Recognition of a PadR family regulator by a nanobody

The target was a PadR family transcriptional regulator from Bacillota, possibly a single domain of it: MDAQLKKGVLEMCILHQCAAKDMYGYEIMKQIKTAFPDVYDGSIYAVLRRLHADGHTETYYGETSSGPKRKYYRITPEGKLYLTRITAEWHAIMLAVQGLGIR

The starting binder was a nanobody of 125 residues: QVQLVESGGGSVQAGGSLRLSCAASGKTSNLYAMGWFRQAPGKEREGVAALRIDRGTTYYADSVKGRFTVSLDNAKNTVYLQMNSLKPEDTALYYCAAFDEPPDNLLDKRYYEYWGQGTQVTVSA

The two are predicted to dock like this:
């Protein structure tokens, strides 16, 4: 799969997971690796950083009694709009491909 | 949220030593890892040495094992790279990097969110 296609699919999947609840970065990484076992963890974190830089997520540190605090990702209103758009684009691609006879 | 400032670069003859320093400021209590990367002209940035702050575990590129030592001074929020037995192929721009989530591979640059500006190390024959 082309690297640019894989990147867009990962953005959609990560935002989808964040839309369900605020997520600790390790939780996101584990869920994505279950669906895409060949994707390197570093690549998943790079996509997380880009989504944050683009304003589609925000981050905060949770409370802990010891050790470094956990970093949580929360989808923003802009992120929800983006997720809706890229999900619709993904479905349009699927329909177009199916319409050409690829199933 | 985290700023990194490198120092200690310079020129040295082969077989010599240098010690690089990286002072971290900002929300340093959230950091899980700090490390050193280098980039020679025309090459990709590569991992050199790193440590996991919460456990003190260190990892080294094969090319520097036994010659370089990474260490942390928690009181000063400063990570060091002691470089001994330097070779001309160690010539590069050295970057400090940090990450606030648990990395699986400490030498994979894609984990690291915060980067310094780099300090030049030149090793002459």
């Amino acid at each position: 799969m082309d690297a640019q296609l894989k990147k867009g699919v990962l953005e959609m999947c990560i935002l989808h997971q964040c839309a369900a609840k605020d997520m600790y970065g390790y939780e996101i990484m584990k869920q994505i690796k279950t669906a895409f076992p060949d994707v390197y963890d570093g690549s998943i974190y790079a996509v997380l950083r880009r989504l944050h830089a683009d304003g589609h997520t925000e981050t905060y540190y949770g409370e802990t009694s010891s050790g470094p605090k956990r970093k949580y990702y929360r989808i923003t209103p802009e992120g929800k709009l983006y997720l809706t758009r890229i999900t619709a684009e993904w479905h349009a691609i699927m329909l177009a491909v199916q319409g050409l006879g690829i199933r | 949220q985290v700023q990194l400032v490198e120092s200690g670069g310079g020129s040295v003859q082969a077989g010599g030593s240098l010690r690089l320093s990286c002072a971290a400021s900002g929300k340093t209590s959230n950091l899980y890892a700090m490390g050193w990367f280098r980039q020679a002209p025309g090459k990709e940035r590569e991992g050199v040495a790193a440590l996991r702050i919460d456990r003190g575990t260190t990892y080294y590129a094969d090319s520097v094992k036994g010659r370089f030592t990474v260490s942390l001074d928690n009181a000063k929020n400063t990570v060091y790279l002691q470089m001994n037995s330097l070779k001309p192929e160690d010539t590069a721009l050295y970057y400090c990097a940090a990450f606030d989530e648990p990395p699986d591979n400490l030498l994979d640059k894609r984990y690291y969110e915060y980067w310094g500006q780099g300090t030049q190390v030149t090793v002459s024959a």

The site combined helical residues of the target (Gly25, Tyr26, Met29, Lys30, Asp41, Gly42, Ser43, Tyr45, Ala46 and Arg49) with strand residues Tyr61, Lys71 and Tyr73 and loop residues Tyr40, Pro68 and Lys69. All structures and effects on binding described here were computed, not measured. Residues are numbered sequentially along each chain, without an antibody scheme. Each mutant was made from the best design so far, called the reference, and compared with it. The first reference was the starting nanobody, which could not be placed reliably on the target.

For Arg110Lys/Tyr111Arg/Glu113Asn/Tyr114Leu, the predicted change in binding was a decrease. These edits removed two aromatic rings and an acid from CDR3, the third binding loop. Neither mutant nor reference had a dependable pose, so contacts could not explain the loss, and the starting design was retained.

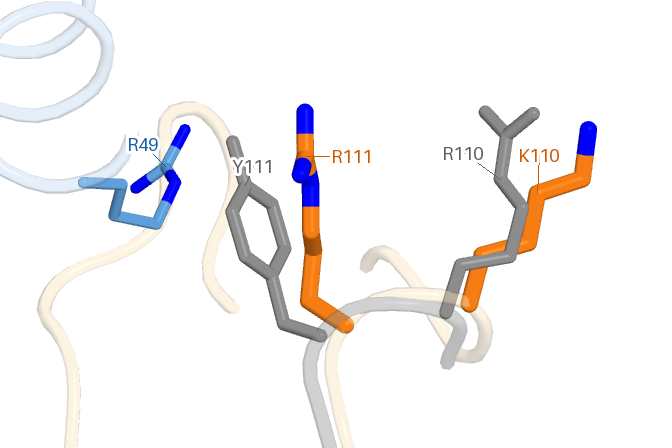
Arg110Lys and Tyr111Arg are shown with target Arg49, the old binder laid onto the new pose, with old side chains gray, new ones orange and target residues blue. Here and below, any dashes link polar atoms that lie close in one sampled model; the text follows the consensus of the predictions, so the two can differ.

The Asn30Val/Glu113Asp/Tyr114Lys mutant was predicted to be a stronger binder and became the reference. A well-defined pose now emerged. In CDR1, Val30 rested against target Tyr61, a reasonable partner for a small hydrophobic side chain. Asp113 lay against target Arg49, while Lys114 made no lasting contact. The gain could not be assigned to any one edit.

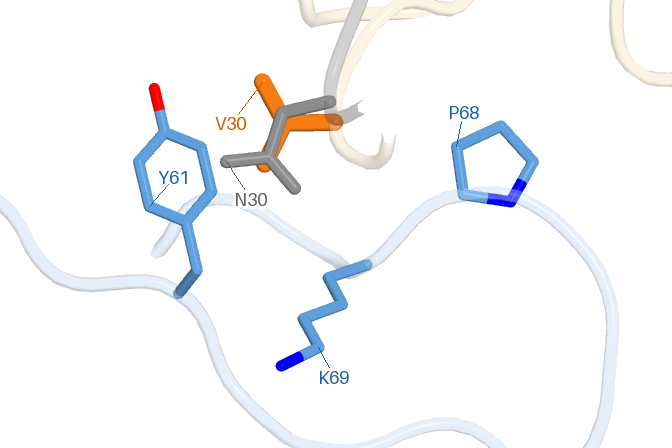
Asn30Val is shown with target Tyr61, Pro68 and Lys69.

The Thr57Ser/Pro102Ile/Arg110Asp/Asp113Glu mutant was computed to bind far worse and was dropped. In the reference, Pro102 had touched target Tyr26, and Arg110 had lain against target Gly42 while its backbone hydrogen-bonded to target Arg49. Thr57 in CDR2 had no steady partner. Reversing the charge at 110, near target Asp41, may have been costly, but the mutant had no reliable pose in which to check this.

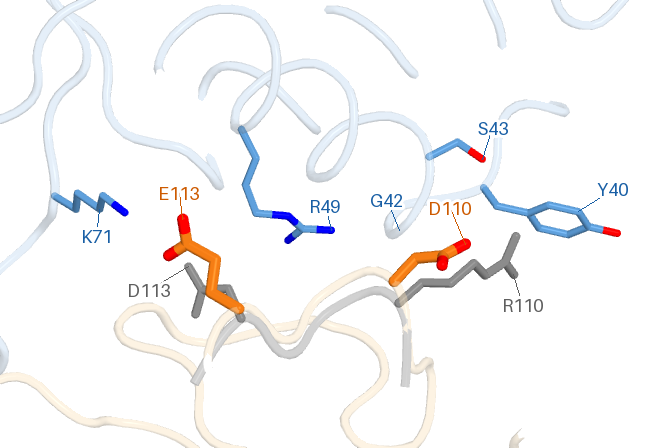
Arg110Asp and Asp113Glu are shown with target Tyr40, Gly42, Ser43, Arg49 and Lys71.

Next came Tyr32His/Asp100Leu/Pro102Tyr/Tyr111Trp, which was predicted to hurt binding severely and left the pose uncertain. Asp100 had formed a hydrogen bond with target Tyr61 and a salt bridge with target Lys71, and a leucine side chain can supply neither. The edits also altered the hydrogen-bonding groups that Tyr32 and Tyr111 had offered to the backbone of target Pro68 and to target Asp41, respectively.

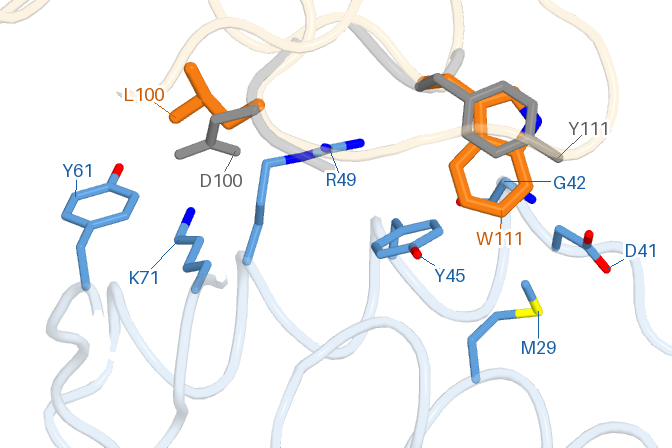
Tyr111Trp and Asp100Leu are laid onto the earlier pose, with target Asp41, Tyr45, Tyr61 and Lys71.

With Lys27Thr/Leu31Arg/Asp100Glu/Asp104Trp, the nanobody was expected to bind far worse, and no clear pose remained. Tryptophan removed the charge with which Asp104 had paired with target Lys30, while glutamate lengthened the side chain at 100. In CDR1, Lys27 had leaned on target Tyr61 and Leu31 had only grazed target Pro68. The two acid positions seemed the likelier sources of the loss.

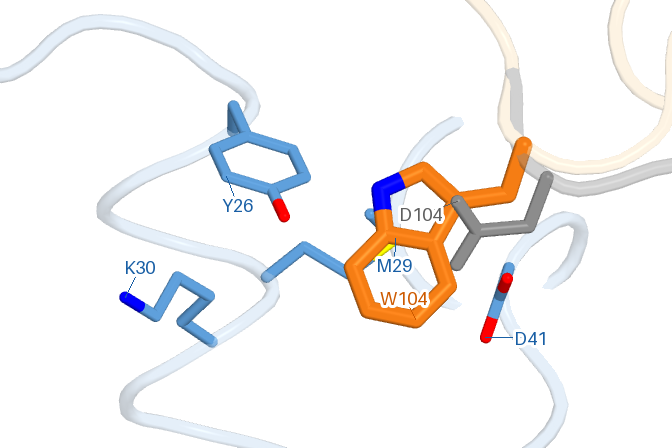
Asp104Trp is shown with target Tyr26, Met29, Lys30 and Asp41.

After Phe99Thr/Pro102Glu/Asp113Glu, predicted binding was looser and the placement unreliable. Phe99 had packed against target Tyr45, a ring that the small, polar threonine would cover poorly. The neighbors of target Tyr26 and Arg49 changed at the same time, however, so the cause remained open.

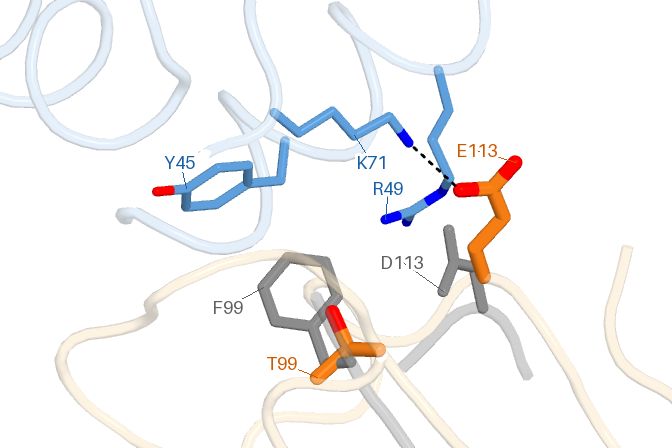
Asp113Glu and Phe99Thr are shown with target Tyr45, Arg49 and Lys71.

For Val30Trp/Asp100Gln/Arg110Leu/Asp113Gln, the computed change in binding was a large decrease, with no trustworthy pose. Glutamine can hydrogen-bond but has no charge, so acids beside target Lys71 and Arg49 were neutralized together. Tryptophan may also have been too bulky for the place Val30 had occupied against target Tyr61.

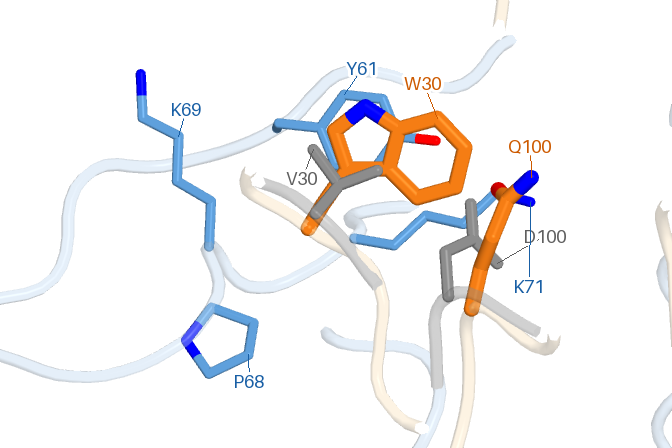
Val30Trp and Asp100Gln are laid onto the earlier pose, with target Tyr61, Pro68, Lys69 and Lys71.

The Leu31Met/Pro102Ile/Tyr111His/Asp113Asn mutant was predicted to be a much weaker binder than the reference. Asparagine kept the shape of Asp113 but removed its charge beside target Arg49, and histidine replaced the ring that had touched target Asp41, Gly42 and Tyr45. Without a settled pose, the damage could not be localized.

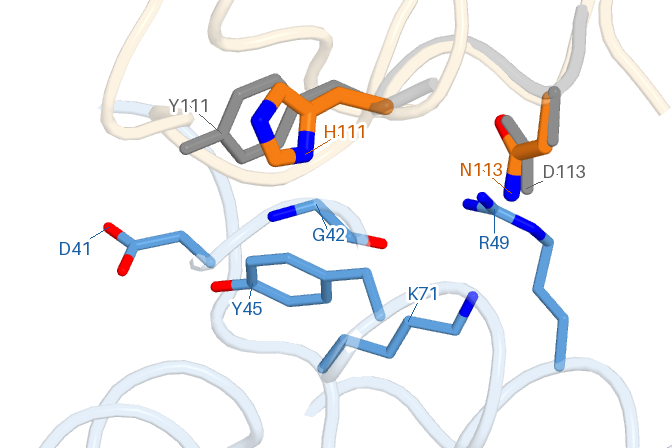
Tyr111His and Asp113Asn are laid onto the earlier pose, with target Asp41, Tyr45, Arg49 and Lys71.

The Ser29Ile/Asp104Leu/Arg110Lys mutant was modelled as binding far worse and was set aside, its pose unresolved. Ser29 had only brushed target Pro68 and Lys69, and lysine preserved the charge at 110. Suspicion therefore fell on Asp104, whose salt bridge to target Lys30 may have outweighed the repulsion from nearby target Asp41.

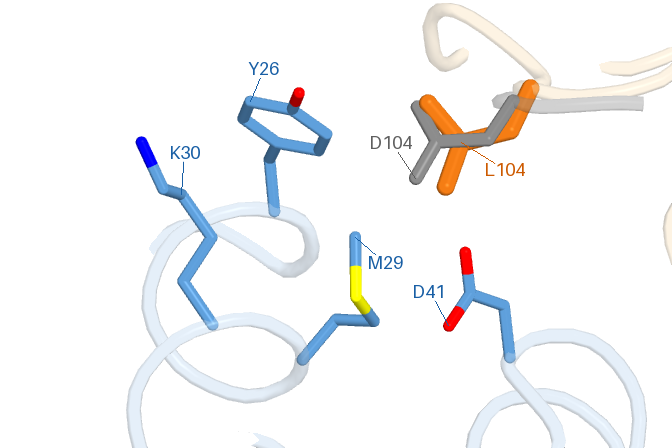
Asp104Leu is shown with target Tyr26, Met29, Lys30 and Asp41.

Then came Asp54Tyr/Asp100Glu, predicted to harm binding greatly. The pose again became uncertain. Asp54 in CDR2 had touched target Pro68, where tyrosine would demand more room. Glutamate kept the charge at 100, but its extra methylene may have spoiled the fit between target Tyr61 and Lys71.

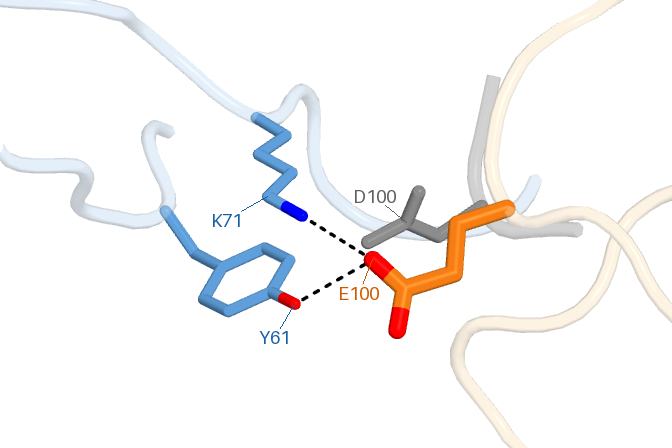
Asp100Glu is shown with target Tyr61 and Lys71.

With Tyr32Phe/Asp113Ile, the nanobody was expected to bind far worse and could not be placed with confidence. Phenylalanine lacks the hydroxyl with which Tyr32 had reached the backbone of target Pro68, and isoleucine put a hydrocarbon where an acid had met target Arg49. Either loss of polarity could have been responsible.

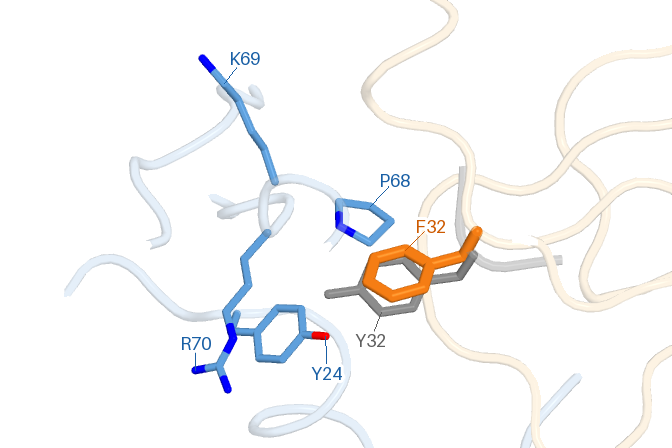
Tyr32Phe is shown with target Tyr24, Pro68, Lys69 and Arg70.

After Pro102Glu/Pro103Gly/Arg110Leu/Asp113Glu, predicted binding was tighter, and this mutant became the reference. Glu102 kept the contact with target Tyr26, added a backbone hydrogen bond to target Tyr45 and formed a salt bridge with target Arg70. Gly103 lightly touched both tyrosines, and Leu110 preserved the contacts of Arg110. Glu113 stayed against target Arg49 and also reached target Lys71 in a salt bridge. Meanwhile, Lys27 left target Tyr61, and Tyr32 lost its hydrogen bond to target Pro68.

The same two glutamates had appeared in the unfavorable mutant containing Phe99Thr. Their value may thus have depended on keeping Phe99, or on the freedom the loop gained when both prolines were replaced.

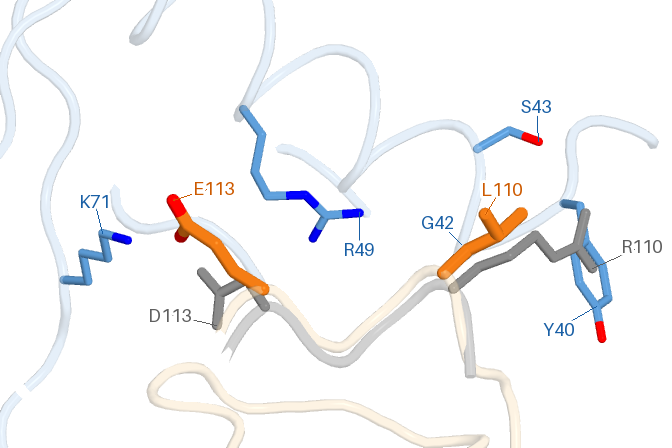
Arg110Leu and Asp113Glu are shown with target Tyr40, Gly42, Ser43, Arg49 and Lys71.

For Ser29Trp/Asp100Tyr/Glu113His, the predicted change in binding was a steep decrease, and the pose was no longer defined. Ser29 had lacked a steady partner, but Asp100 and Glu113 had both formed salt bridges with target Lys71. Replacing them with rings probably left that lysine without a countercharge.

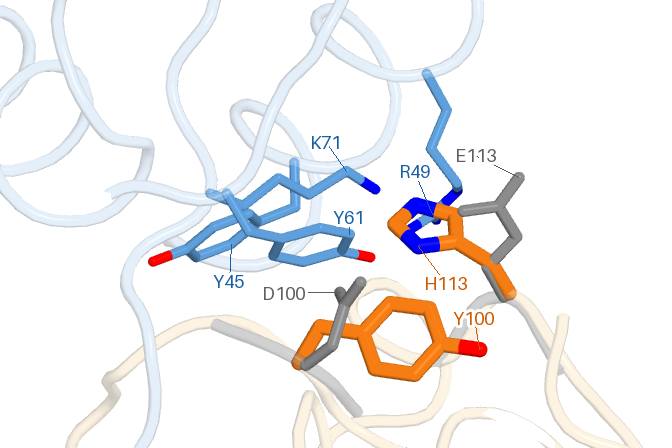
Asp100Tyr and Glu113His are laid onto the earlier pose, with target Tyr45, Arg49, Tyr61 and Lys71.

The Tyr111Ala mutant was predicted to be a stronger binder and became the reference. Here a single edit could take the credit. Alanine gave up the hydrogen bond to target Asp41 and the packing against target Asp41, Gly42 and Tyr45, keeping only the backbone bond to target Arg49. Elsewhere, Asp108 gained a hydrogen bond to the backbone of target Gly42, and Glu102 lost its salt bridge to target Arg70. Removing the ring may have let the loop settle better against the helix, although the contacts alone did not explain the gain.

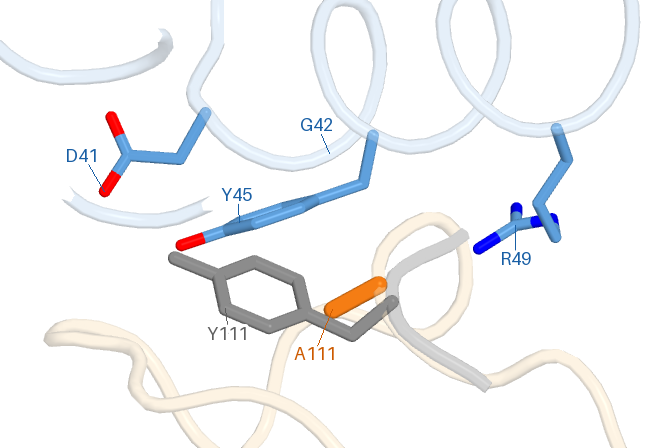
Tyr111Ala is shown with target Asp41, Gly42, Tyr45 and Arg49.

The Leu110Arg/Lys114Tyr mutant was computed to bind better and was kept as the reference. Both edits restored starting residues. Arg110 retained the contacts of leucine with target Gly42 and Arg49 and extended to target Tyr40, whose ring suits a long, flat-ended arginine. Position 114 had no steady partner before or after, though an indirect contribution could not be excluded.

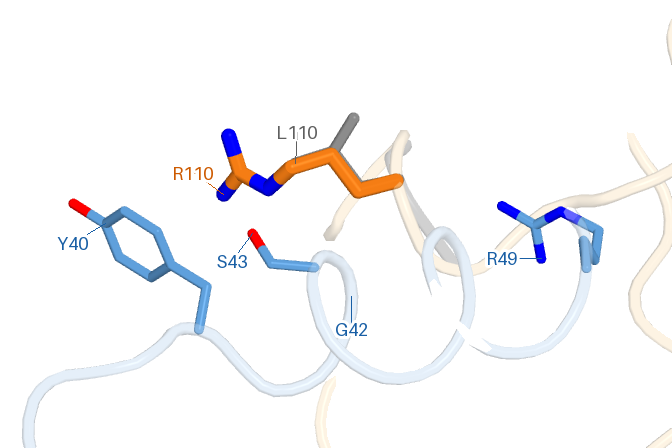
Leu110Arg is shown with target Tyr40, Gly42, Ser43 and Arg49.

Next came Asp100Glu/Asn105Ser/Asp108Pro/Arg110Ser, which was predicted to hurt binding severely and gave no dependable pose. Asn105 had hydrogen-bonded to target Asp41, and Asp108 to the backbone of target Gly42. Serine might fall short of the first partner, and a proline side chain cannot bond to the second. Ser110 was probably too short to reach target Tyr40, and Asp100 was again lengthened.

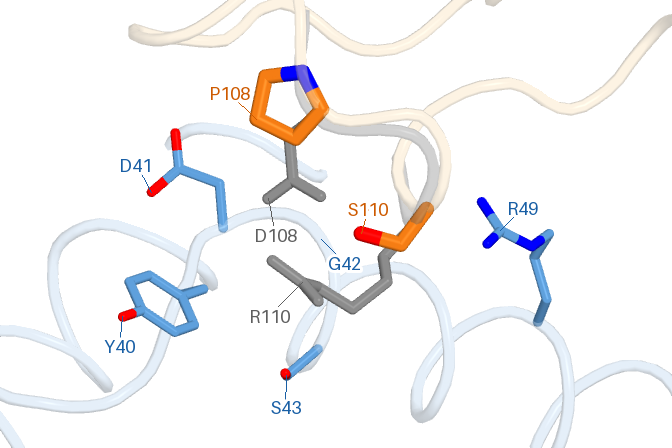
Arg110Ser and Asp108Pro are shown with target Tyr40, Asp41, Gly42, Ser43 and Arg49.

With Asp108His/Ala111Tyr, the nanobody was expected to bind far worse, and the reference stood. Tyr111 recovered its hydrogen bond to target Asp41 and its packing on target Asp41 and Tyr45, but His108 lost the bond to target Gly42 and merely grazed target Tyr40. Asp100 no longer packed against target Lys71, Asp104 lost its salt bridge to target Lys30, and Arg110 left target Tyr40. Local gains appeared to have come at the expense of the whole loop's fit.

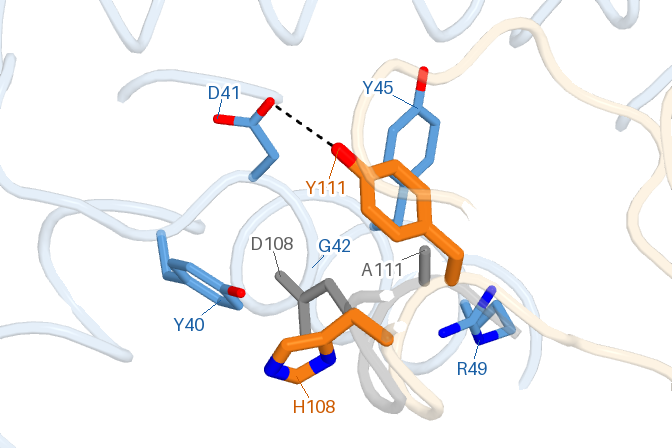
Ala111Tyr and Asp108His are shown with target Tyr40, Asp41, Gly42, Tyr45 and Arg49.

After Phe99Ile/Glu102Gly/Arg110Glu, predicted binding was much looser, and the mutant was discarded. Ile99 did not hold the contact with target Tyr45. Gly102 lost the backbone bond to that residue and only skimmed target Tyr26, while Glu110 kept target Gly42 and Arg49 but lost target Tyr40. Tyr32 also left target Pro68, and Asp104 lost its packing and hydrogen bond with target Tyr26. The common thread seemed to be poorer coverage of the target's tyrosines.

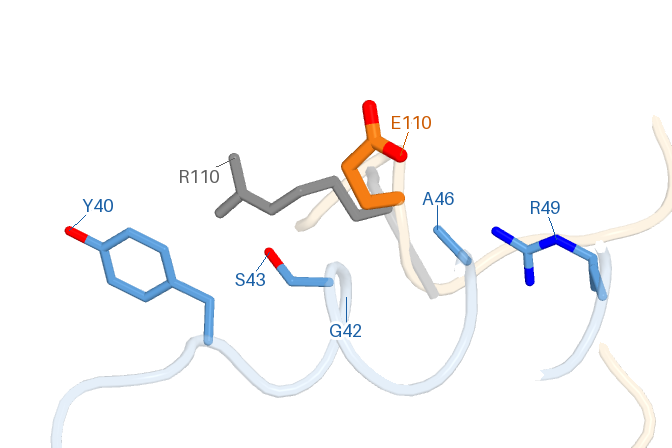
Arg110Glu is shown with target Tyr40, Gly42, Ser43, Ala46 and Arg49.

The best design was therefore the reference established by Leu110Arg/Lys114Tyr. It differed from the start by Asn30Val/Pro102Glu/Pro103Gly/Tyr111Ala, had a confidently modelled interface, and was predicted to bind far better.

Its sequence was: QVQLVESGGGSVQAGGSLRLSCAASGKTSVLYAMGWFRQAPGKEREGVAALRIDRGTTYYADSVKGRFTVSLDNAKNTVYLQMNSLKPEDTALYYCAAFDEEGDNLLDKRAYEYWGQGTQVTVSA

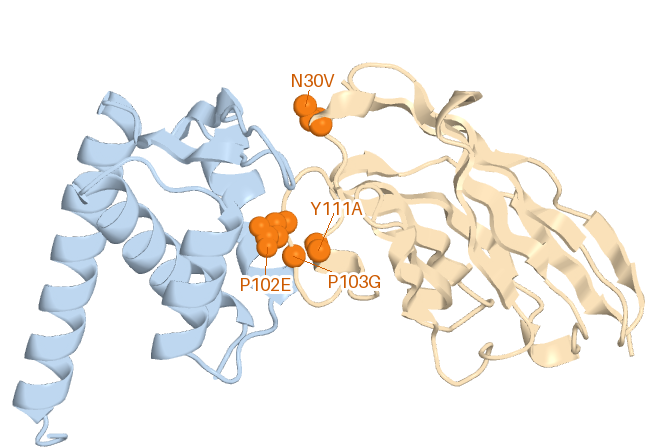
The whole final complex is shown with the target pale blue, the binder pale orange and side chains that differ from the start as orange spheres.

Overall, the predictions favored an acidic CDR3 that met the target's basic residues and covered its tyrosines. Asp100 engaged target Tyr61 and Lys71, Asp104 engaged target Tyr26 and Lys30, and Glu113 engaged target Arg49 and Lys71. Glu101, never edited, lay against target Tyr45 and Lys71 and hydrogen-bonded to target Tyr73. Packing was supplied by the aromatic Phe99 on target Tyr45, Glu102 on target Tyr26 and the long Arg110 on target Tyr40, supported in CDR1 by a compact Val30 on target Tyr61 and Tyr32 on target Pro68. The short, polar Asn105 and Asp108 bonded to target Asp41 and Gly42. Positions 110 and 111 held target Arg49 through their backbones, and at 111 alanine was favored over tyrosine.

The predictions disfavored mutants that replaced Asp100, even with glutamate, removed the acid at 104 or 113, substituted Phe99 or Asp108, or put an acid at 110. Because those edits always came with others, they are cautions and not isolated effects.